Interviewer: The starting design is a 71-residue minibinder against a choline-binding protein from Ligilactobacillus salivarius.

Target: MTIGEKYIPTQDKVVWYSDDGTILYGWQNIDGKVHYFDKITGKMTTGQKNIDGYWYLFDSKGVMQQGFQNIGYQNKTVYYNEDGWMLYGWQNIDGKVYYFDKVTGKMTVGQKNIGEHWYLFNSKGVMQRGFQYISYQNKKVYYNKDDWMLYGH

Starting binder: MTFEELEAAGEEYLKQFDVWLDKEIKVYNQPNKKSKKTKELAKEAEKEYKKLDKLRKKFRKMLAQWLEENQ

This is the structural model for those sequences.
């Protein structure tokens, strides 16, 4: 009786046998790690997968990933929340503001026009805020980063 | 205008930006993009954006005037 992970060479898939000898399907929590097995074939999911309208990422062991992830061959950084969903658009993560492309989920770096306003994101994707000191006559002036391009930047 | 007036306008604008952003993020994080809840949240975000847009325009005008007067 086979229990646990098994590679099926003739079908080029990995399945998981439960204690009763049946194959696992769908969402499964195995030893505290989340997996997804194809609902028809039982094939363990690896890589990027759209499941019920959400994009997930699974590692080579089939484990669902969370947090910031670099998709190296696509030269992009994306973010998966605690449910494993790729996030899009404006996001606040640990008190820092990011913008992920609405289509690809690519984290924005550098200058970006969003909703007809300019923003600046640092190399880690964090939106920059603050004021700029204008030292002529020793006066301080406030700039929001989305106004940066209008007044000399 | 005074620098204190410019600073107050900038602070009001930045505060409203955070208010709008909190509402906007809630819309993006809804599982069903067409639900009644999502549409209600989108209306709330739009309402805050309209306030933000007014404050942004006010601050931009004041900043431009201050810079011209103090260059």
């Amino acid at each position: 009786m086979t229990i646990g992970e098994k590679y099926i060479p003739t079908q080029d898939k990995v399945v998981w046998y439960s204690d009763d000898g049946t194959i696992l399907y769908g969402w499964q929590n195995i030893d505290g790690k989340v997996h997804y097995f194809d609902k028809i074939t039982g094939k363990m999911t690896t890589g990027q997968k759209n499941i019920d309208g959400y994009w997930y990422l699974f590692d080579s062991k089939g484990v669902m990933q969370q947090g910031f992830q670099n998709i190296g061959y696509q030269n992009k950084t994306v973010y998966y929340n605690e449910d494993g969903w790729m996030l899009y658009g404006w996001q606040n993560i640990d008190g820092k503001v990011y913008y992920f492309d609405k289509v690809t989920g690519k984290m924005t770096v550098g200058q970006k026009n969003i909703g007809e306003h300019w923003y600046l994101f640092n190399s880690k994707g964090v939106m920059q805020r603050g004021f700029q000191y204008i030292s002529y006559q020793n006066k301080k002036v406030y700039y929001n980063k989305d106004d940066w391009m209008l007044y000399g930047h | 205008m005074t620098f204190e007036e410019l600073e107050a306008a900038g602070e009001e604008y930045l505060k409203q930006f955070d208010v709008w952003l909190d509402k906007e993020i809630k819309v993006y994080n809804q599982p069903n993009k067409k639900s009644k809840k999502t549409k209600e949240l989108a209306k709330e975000a739009e309402k805050e954006y309209k306030k933000l847009d007014k404050l942004r325009k006010k601050f931009r005008k004041m900043l431009a005037q201050w810079l011209e007067e103090n260059q």

How does it sit?

Designer: The structures and binding outcomes are all predictions, with no experimental measurements behind them. On the binder's first helix, W20, L21, E24, I25 and Y28 gather around target W90, while F17 and D18 meet target R129. Binder P31, in the loop, makes a backbone hydrogen bond to target Y54. From the second helix, R56, R60 and L67 reach target H117, D147 and Y151, respectively.

Interviewer: What is the binding consequence of I25E, in the first helix?

Designer: Enhanced binding is predicted. Isoleucine lies against target W90, Q91 and N92; glutamate stays against Q91 and hydrogen-bonds to the N92 backbone. This polar edge may suit a bulky hydrophobic residue poorly, though the binder also shifts, which blurs the cause. This mutant becomes the running best.

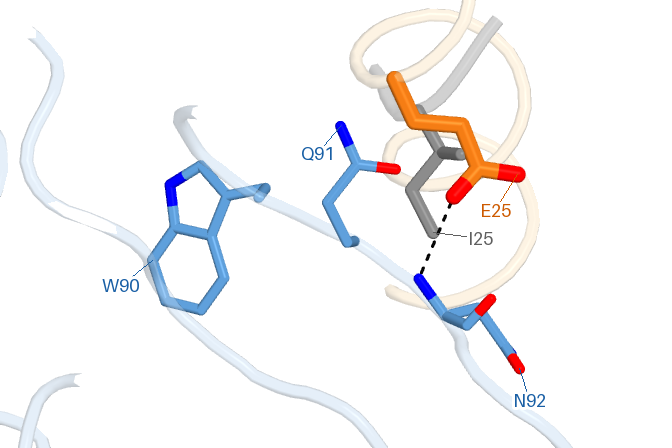
I25E beside target W90, Q91 and N92, with the old side chain gray, the new one orange and target residues blue. These views use one predicted model apiece and draw its polar contacts as dashes; the text counts only contacts that most of the models share.

Interviewer: Does Y13S, in the same helix, reduce binding?

Designer: Yes, it reduces predicted binding. Tyrosine rests against target K145 and hydrogen-bonds to D146, whereas serine only grazes target Y142. Serine has a hydroxyl too, but probably lacks the reach to use it here. Y13 stays.

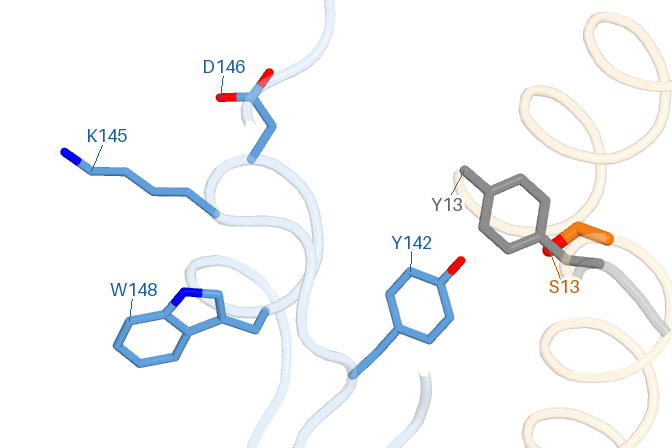
Y13S with target Y142, K145 and D146.

Interviewer: With R60Q, in the second helix, would you call the binder stronger or weaker?

Designer: Weaker, by prediction. Arginine forms a salt bridge with target D147, while the shorter, neutral glutamine finds no lasting partner. Losing that charge pair is the likely cost, despite a new salt bridge between binder D18 and target K145. R60 stays.

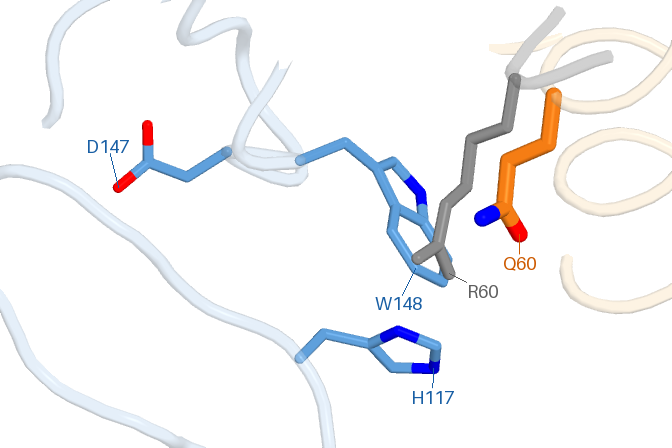
R60Q with target H117, D147 and W148.

Interviewer: Is Y28N, late in the first helix, likely to make the binder stickier?

Designer: Yes, it is expected to be stickier. Tyrosine lies against target Y88, G89 and K102. Asparagine keeps Y88 and G89 and hydrogen-bonds to the backbone of target W90, while K102 now pairs with binder E24. A compact amide may fit this stretch of backbone better and leave room for that salt bridge. The running best is now I25E/Y28N.

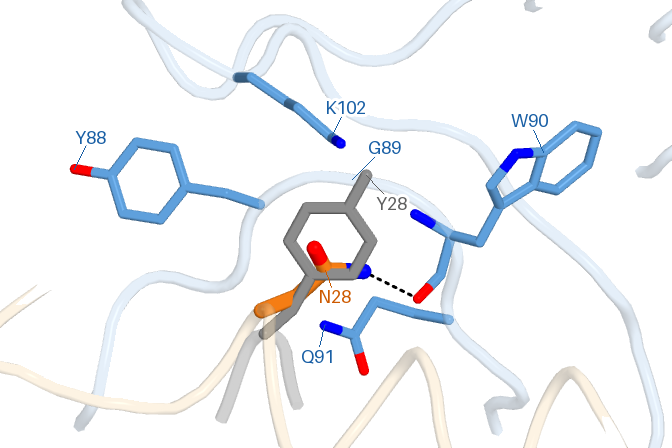
Y28N with target Y88, G89, W90 and K102.

Interviewer: Summarise what L21V, in the first helix, does to binding.

Designer: Predicted binding is essentially unaltered. Leucine nestles against target W90, N92 and V97; the shorter valine only brushes Q91, N92 and V97. Gains elsewhere, including binder F17 against target Y119, may offset the looser fit. L21 is kept.

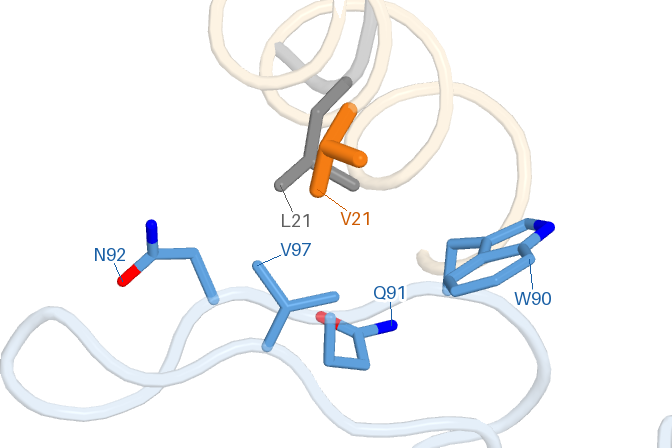
L21V with target W90, Q91, N92 and V97.

Interviewer: Does E25S reduce binding?

Designer: No, modelled binding holds. Serine gives up the hydrogen bond to the target's N92 backbone and only skims W90 and Q91. That suggests the earlier gain owes more to removing isoleucine than to glutamate's bond. The running best keeps E25.

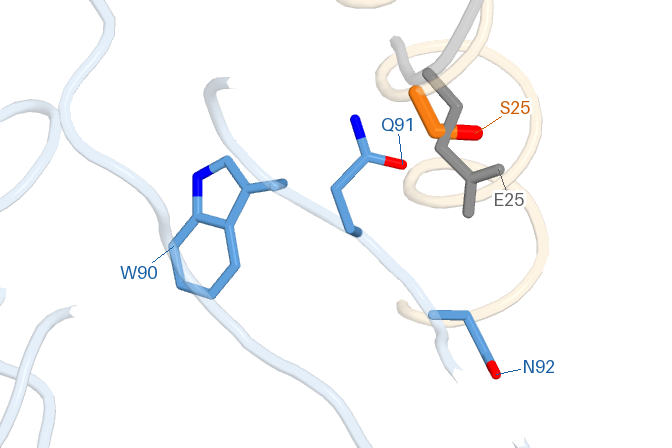
E25S with target W90, Q91 and N92.

Interviewer: Would P31H, in the loop, give a stronger or weaker binder?

Designer: A weaker one, as computed. Like proline, histidine sits against target G53 and Y54, and it adds a hydrogen bond to the G53 backbone. However, binder N28 loses target Y88, and binder N29 loses its backbone hydrogen bond to target Y54. Proline's rigidity may hold these neighbours in place. P31 stays.

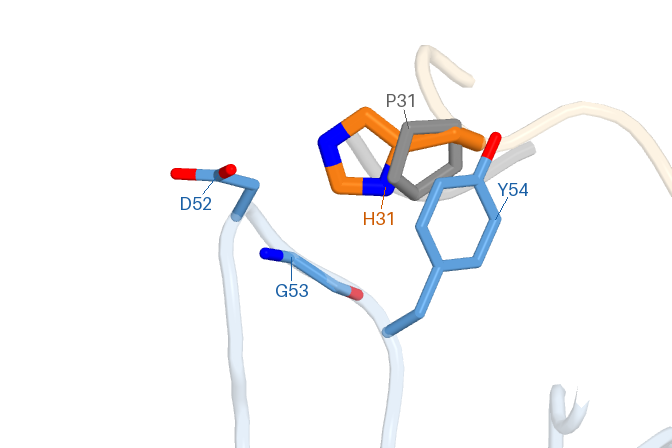
P31H with target D52, G53 and Y54.

Interviewer: Is R56L, in the second helix, likely to make it stickier?

Designer: No, predicted binding is about unchanged. Leucine gives up arginine's hydrogen bond to target H117 and salt bridge with D146, but still leans on H117. Those polar links therefore seem dispensable. The mutation is not carried forward.

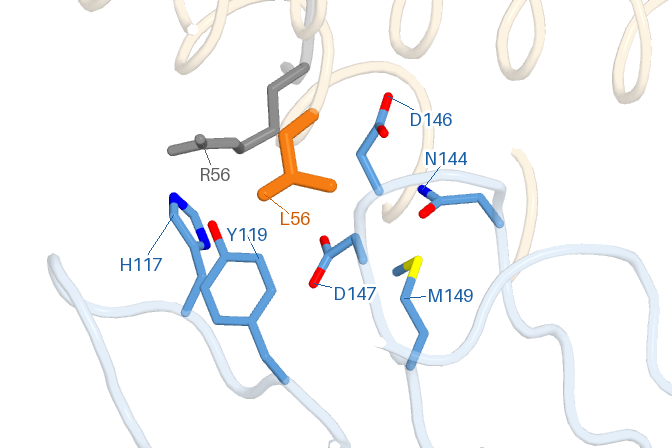
R56L with target H117, Y119 and D146.

Interviewer: How would you sum up the effect of E25L?

Designer: Greatly reduced binding is predicted. Leucine touches target Q91 but loses N92 and the backbone hydrogen bond. The binder shifts, and its Y13 parts from target D146. Since serine does without the N92 bond, the likelier problem is hydrophobic bulk at a polar edge. E25 stays.

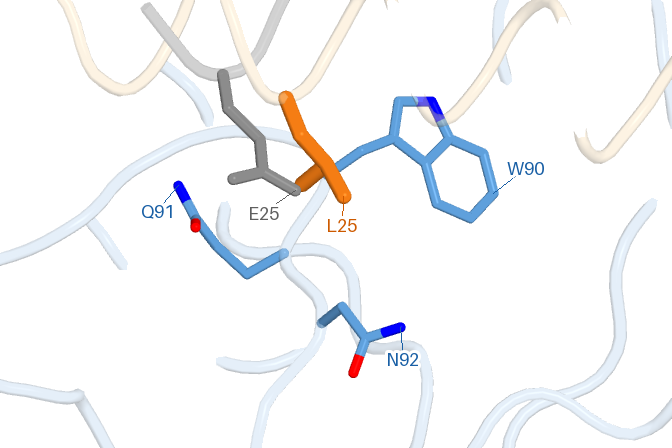
E25L with target W90, Q91 and N92.

Interviewer: Does L21I reduce binding?

Designer: No, it holds in the prediction. Isoleucine retains target W90 but lets go of N92 and V97, while binder F17 gains target Y119. Together with valine, this suggests that the position accepts several aliphatic shapes. Leucine remains.

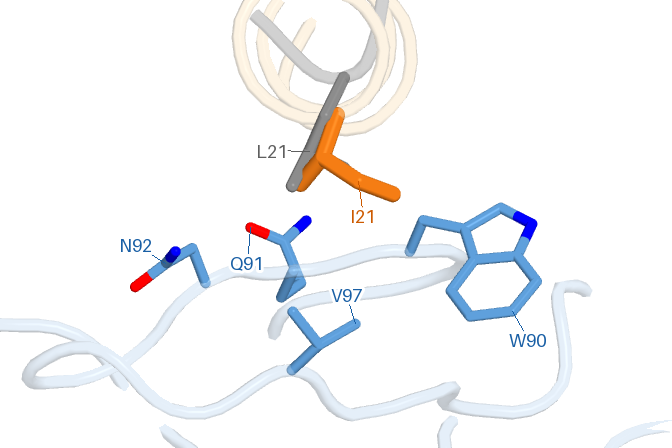
L21I with target W90, N92 and V97.

Interviewer: If L67I were made, near the end of the second helix, would binding be stronger or weaker?

Designer: Neither; it is computed to be comparable. Both isomers rest against target Y151, apparently offering its ring a similar hydrophobic surface. The running best is unchanged.

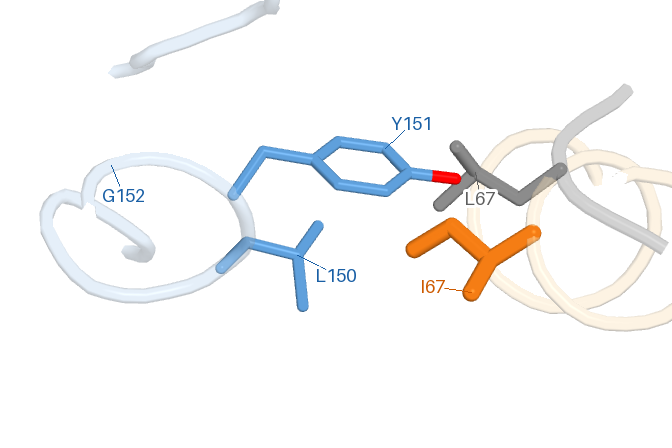
L67I with target L150, Y151 and G152.

Interviewer: Is E25A likely to make the binder stickier?

Designer: No, it is expected to bind much as before. Alanine loses the hydrogen bond to target N92 and makes only glancing contact with W90 and Q91. Its side chain cannot hydrogen-bond at all, supporting the idea that avoiding hydrophobic bulk matters most here. E25 is kept.

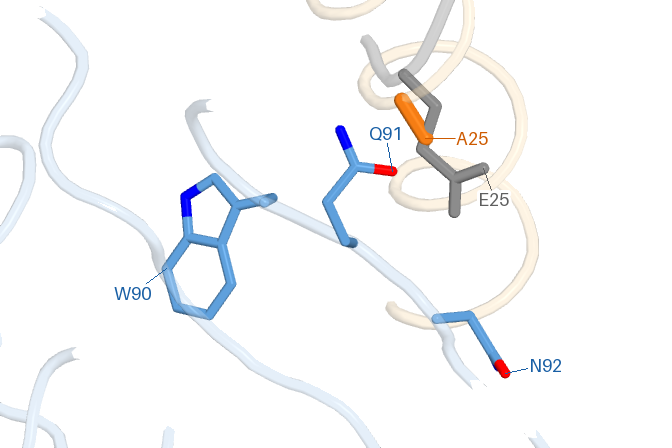
E25A with target W90, Q91 and N92.

Interviewer: Summarise the consequence of L63M, in the second helix.

Designer: Modelled binding is about the same. Leucine contacts target Y151, whereas the flexible methionine settles against target F131. Exchanging one aromatic partner for another looks like an even trade, and L63 stays.

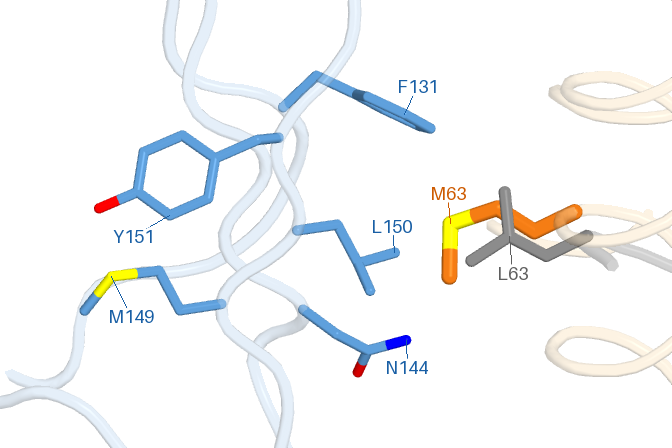
L63M with target F131, L150 and Y151.

Interviewer: Does F3H, at the start of the first helix, reduce binding?

Designer: No, predicted binding holds. Phenylalanine lies against target F131, while the more polar histidine makes no persistent contact. That ring contact seems to contribute little in this design. F3 is retained.

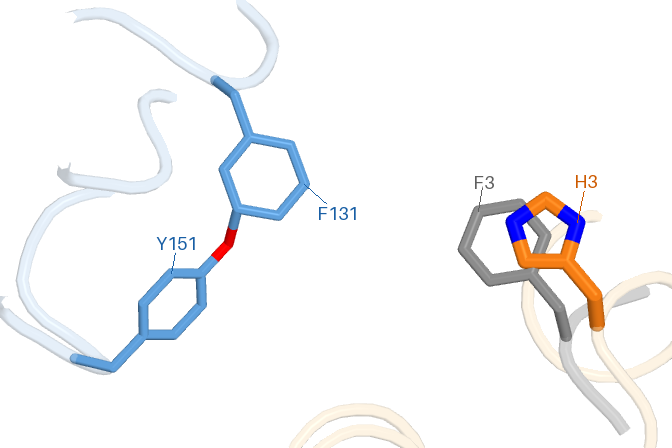
F3H with target F131 and Y151.

Interviewer: Would you call the N28D mutant stronger or weaker?

Designer: Weaker, according to the prediction. Aspartate keeps target G89 and the hydrogen bond to the W90 backbone, and adds a salt bridge with K102. But it loses target Y88, and binder N29 loses its backbone bond to target Y54. The charge may pull this segment out of register, so an extra salt bridge need not help. N28 stays.

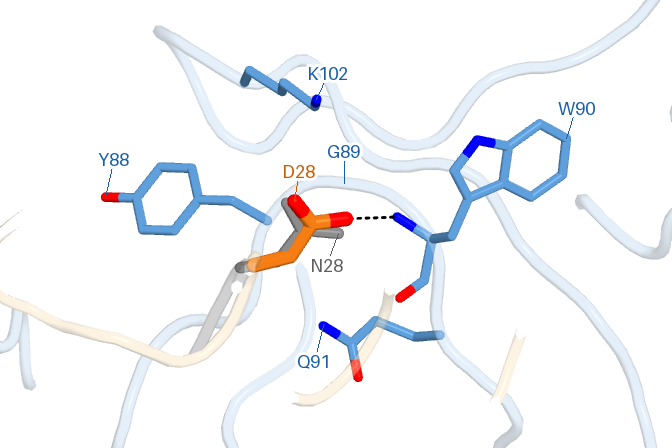
N28D with target Y88, G89, W90 and K102.

Interviewer: Is G10Y, in the first helix, likely to make it stickier?

Designer: Yes, it is predicted to be stickier. Glycine has no stable contact with the target. Tyrosine reaches target G130, F131 and Y142 and hydrogen-bonds to the G130 backbone, while binder R56 gains a hydrogen bond to target Y119. The ring probably fills unused space beside an aromatic patch, and replacing glycine may also steady the helix. This mutation joins the running best.

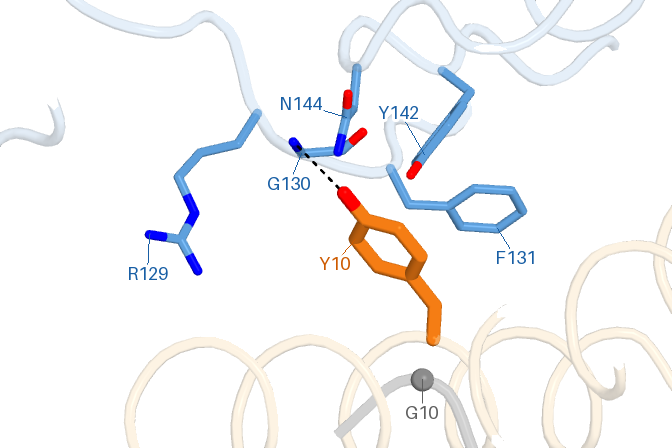
G10Y with target G130, F131 and Y142.

Interviewer: Which design comes out best overall?

Designer: G10Y/I25E/Y28N, which is predicted to bind far better than the start and has a confidently modelled interface.

Final binder: MTFEELEAAYEEYLKQFDVWLDKEEKVNNQPNKKSKKTKELAKEAEKEYKKLDKLRKKFRKMLAQWLEENQ

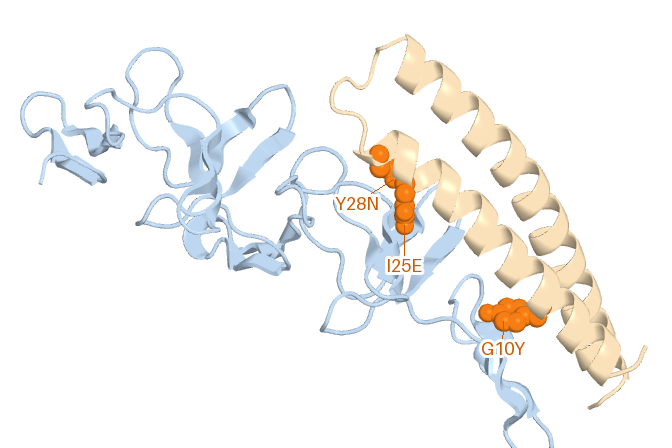
The final complex, with the target pale blue, the binder pale orange and the G10Y/I25E/Y28N side chains as orange spheres.

Interviewer: What does this target want from a binder?

Designer: The predictions favor a first helix that covers target W90 with hydrophobic residues, here binder F17, W20 and L21, with some freedom of aliphatic shape at 21. They favor tyrosine at binder position 10, reaching target F131 and Y142, and a small neutral amide at 28, bonding to the target backbone. Proline at 31 and arginine at 60, opposite target D147, are worth keeping. So is tyrosine at 13, although its contacts vary between models.

Binder position 25 accepts glutamate, serine or alanine, and positions 3, 56, 63 and 67 tolerate the replacement tried at each. The predictions argue against leucine or isoleucine at 25, tyrosine or aspartate at 28, histidine at 31, shrinking 13 to serine, and trading the charge at 60 for glutamine.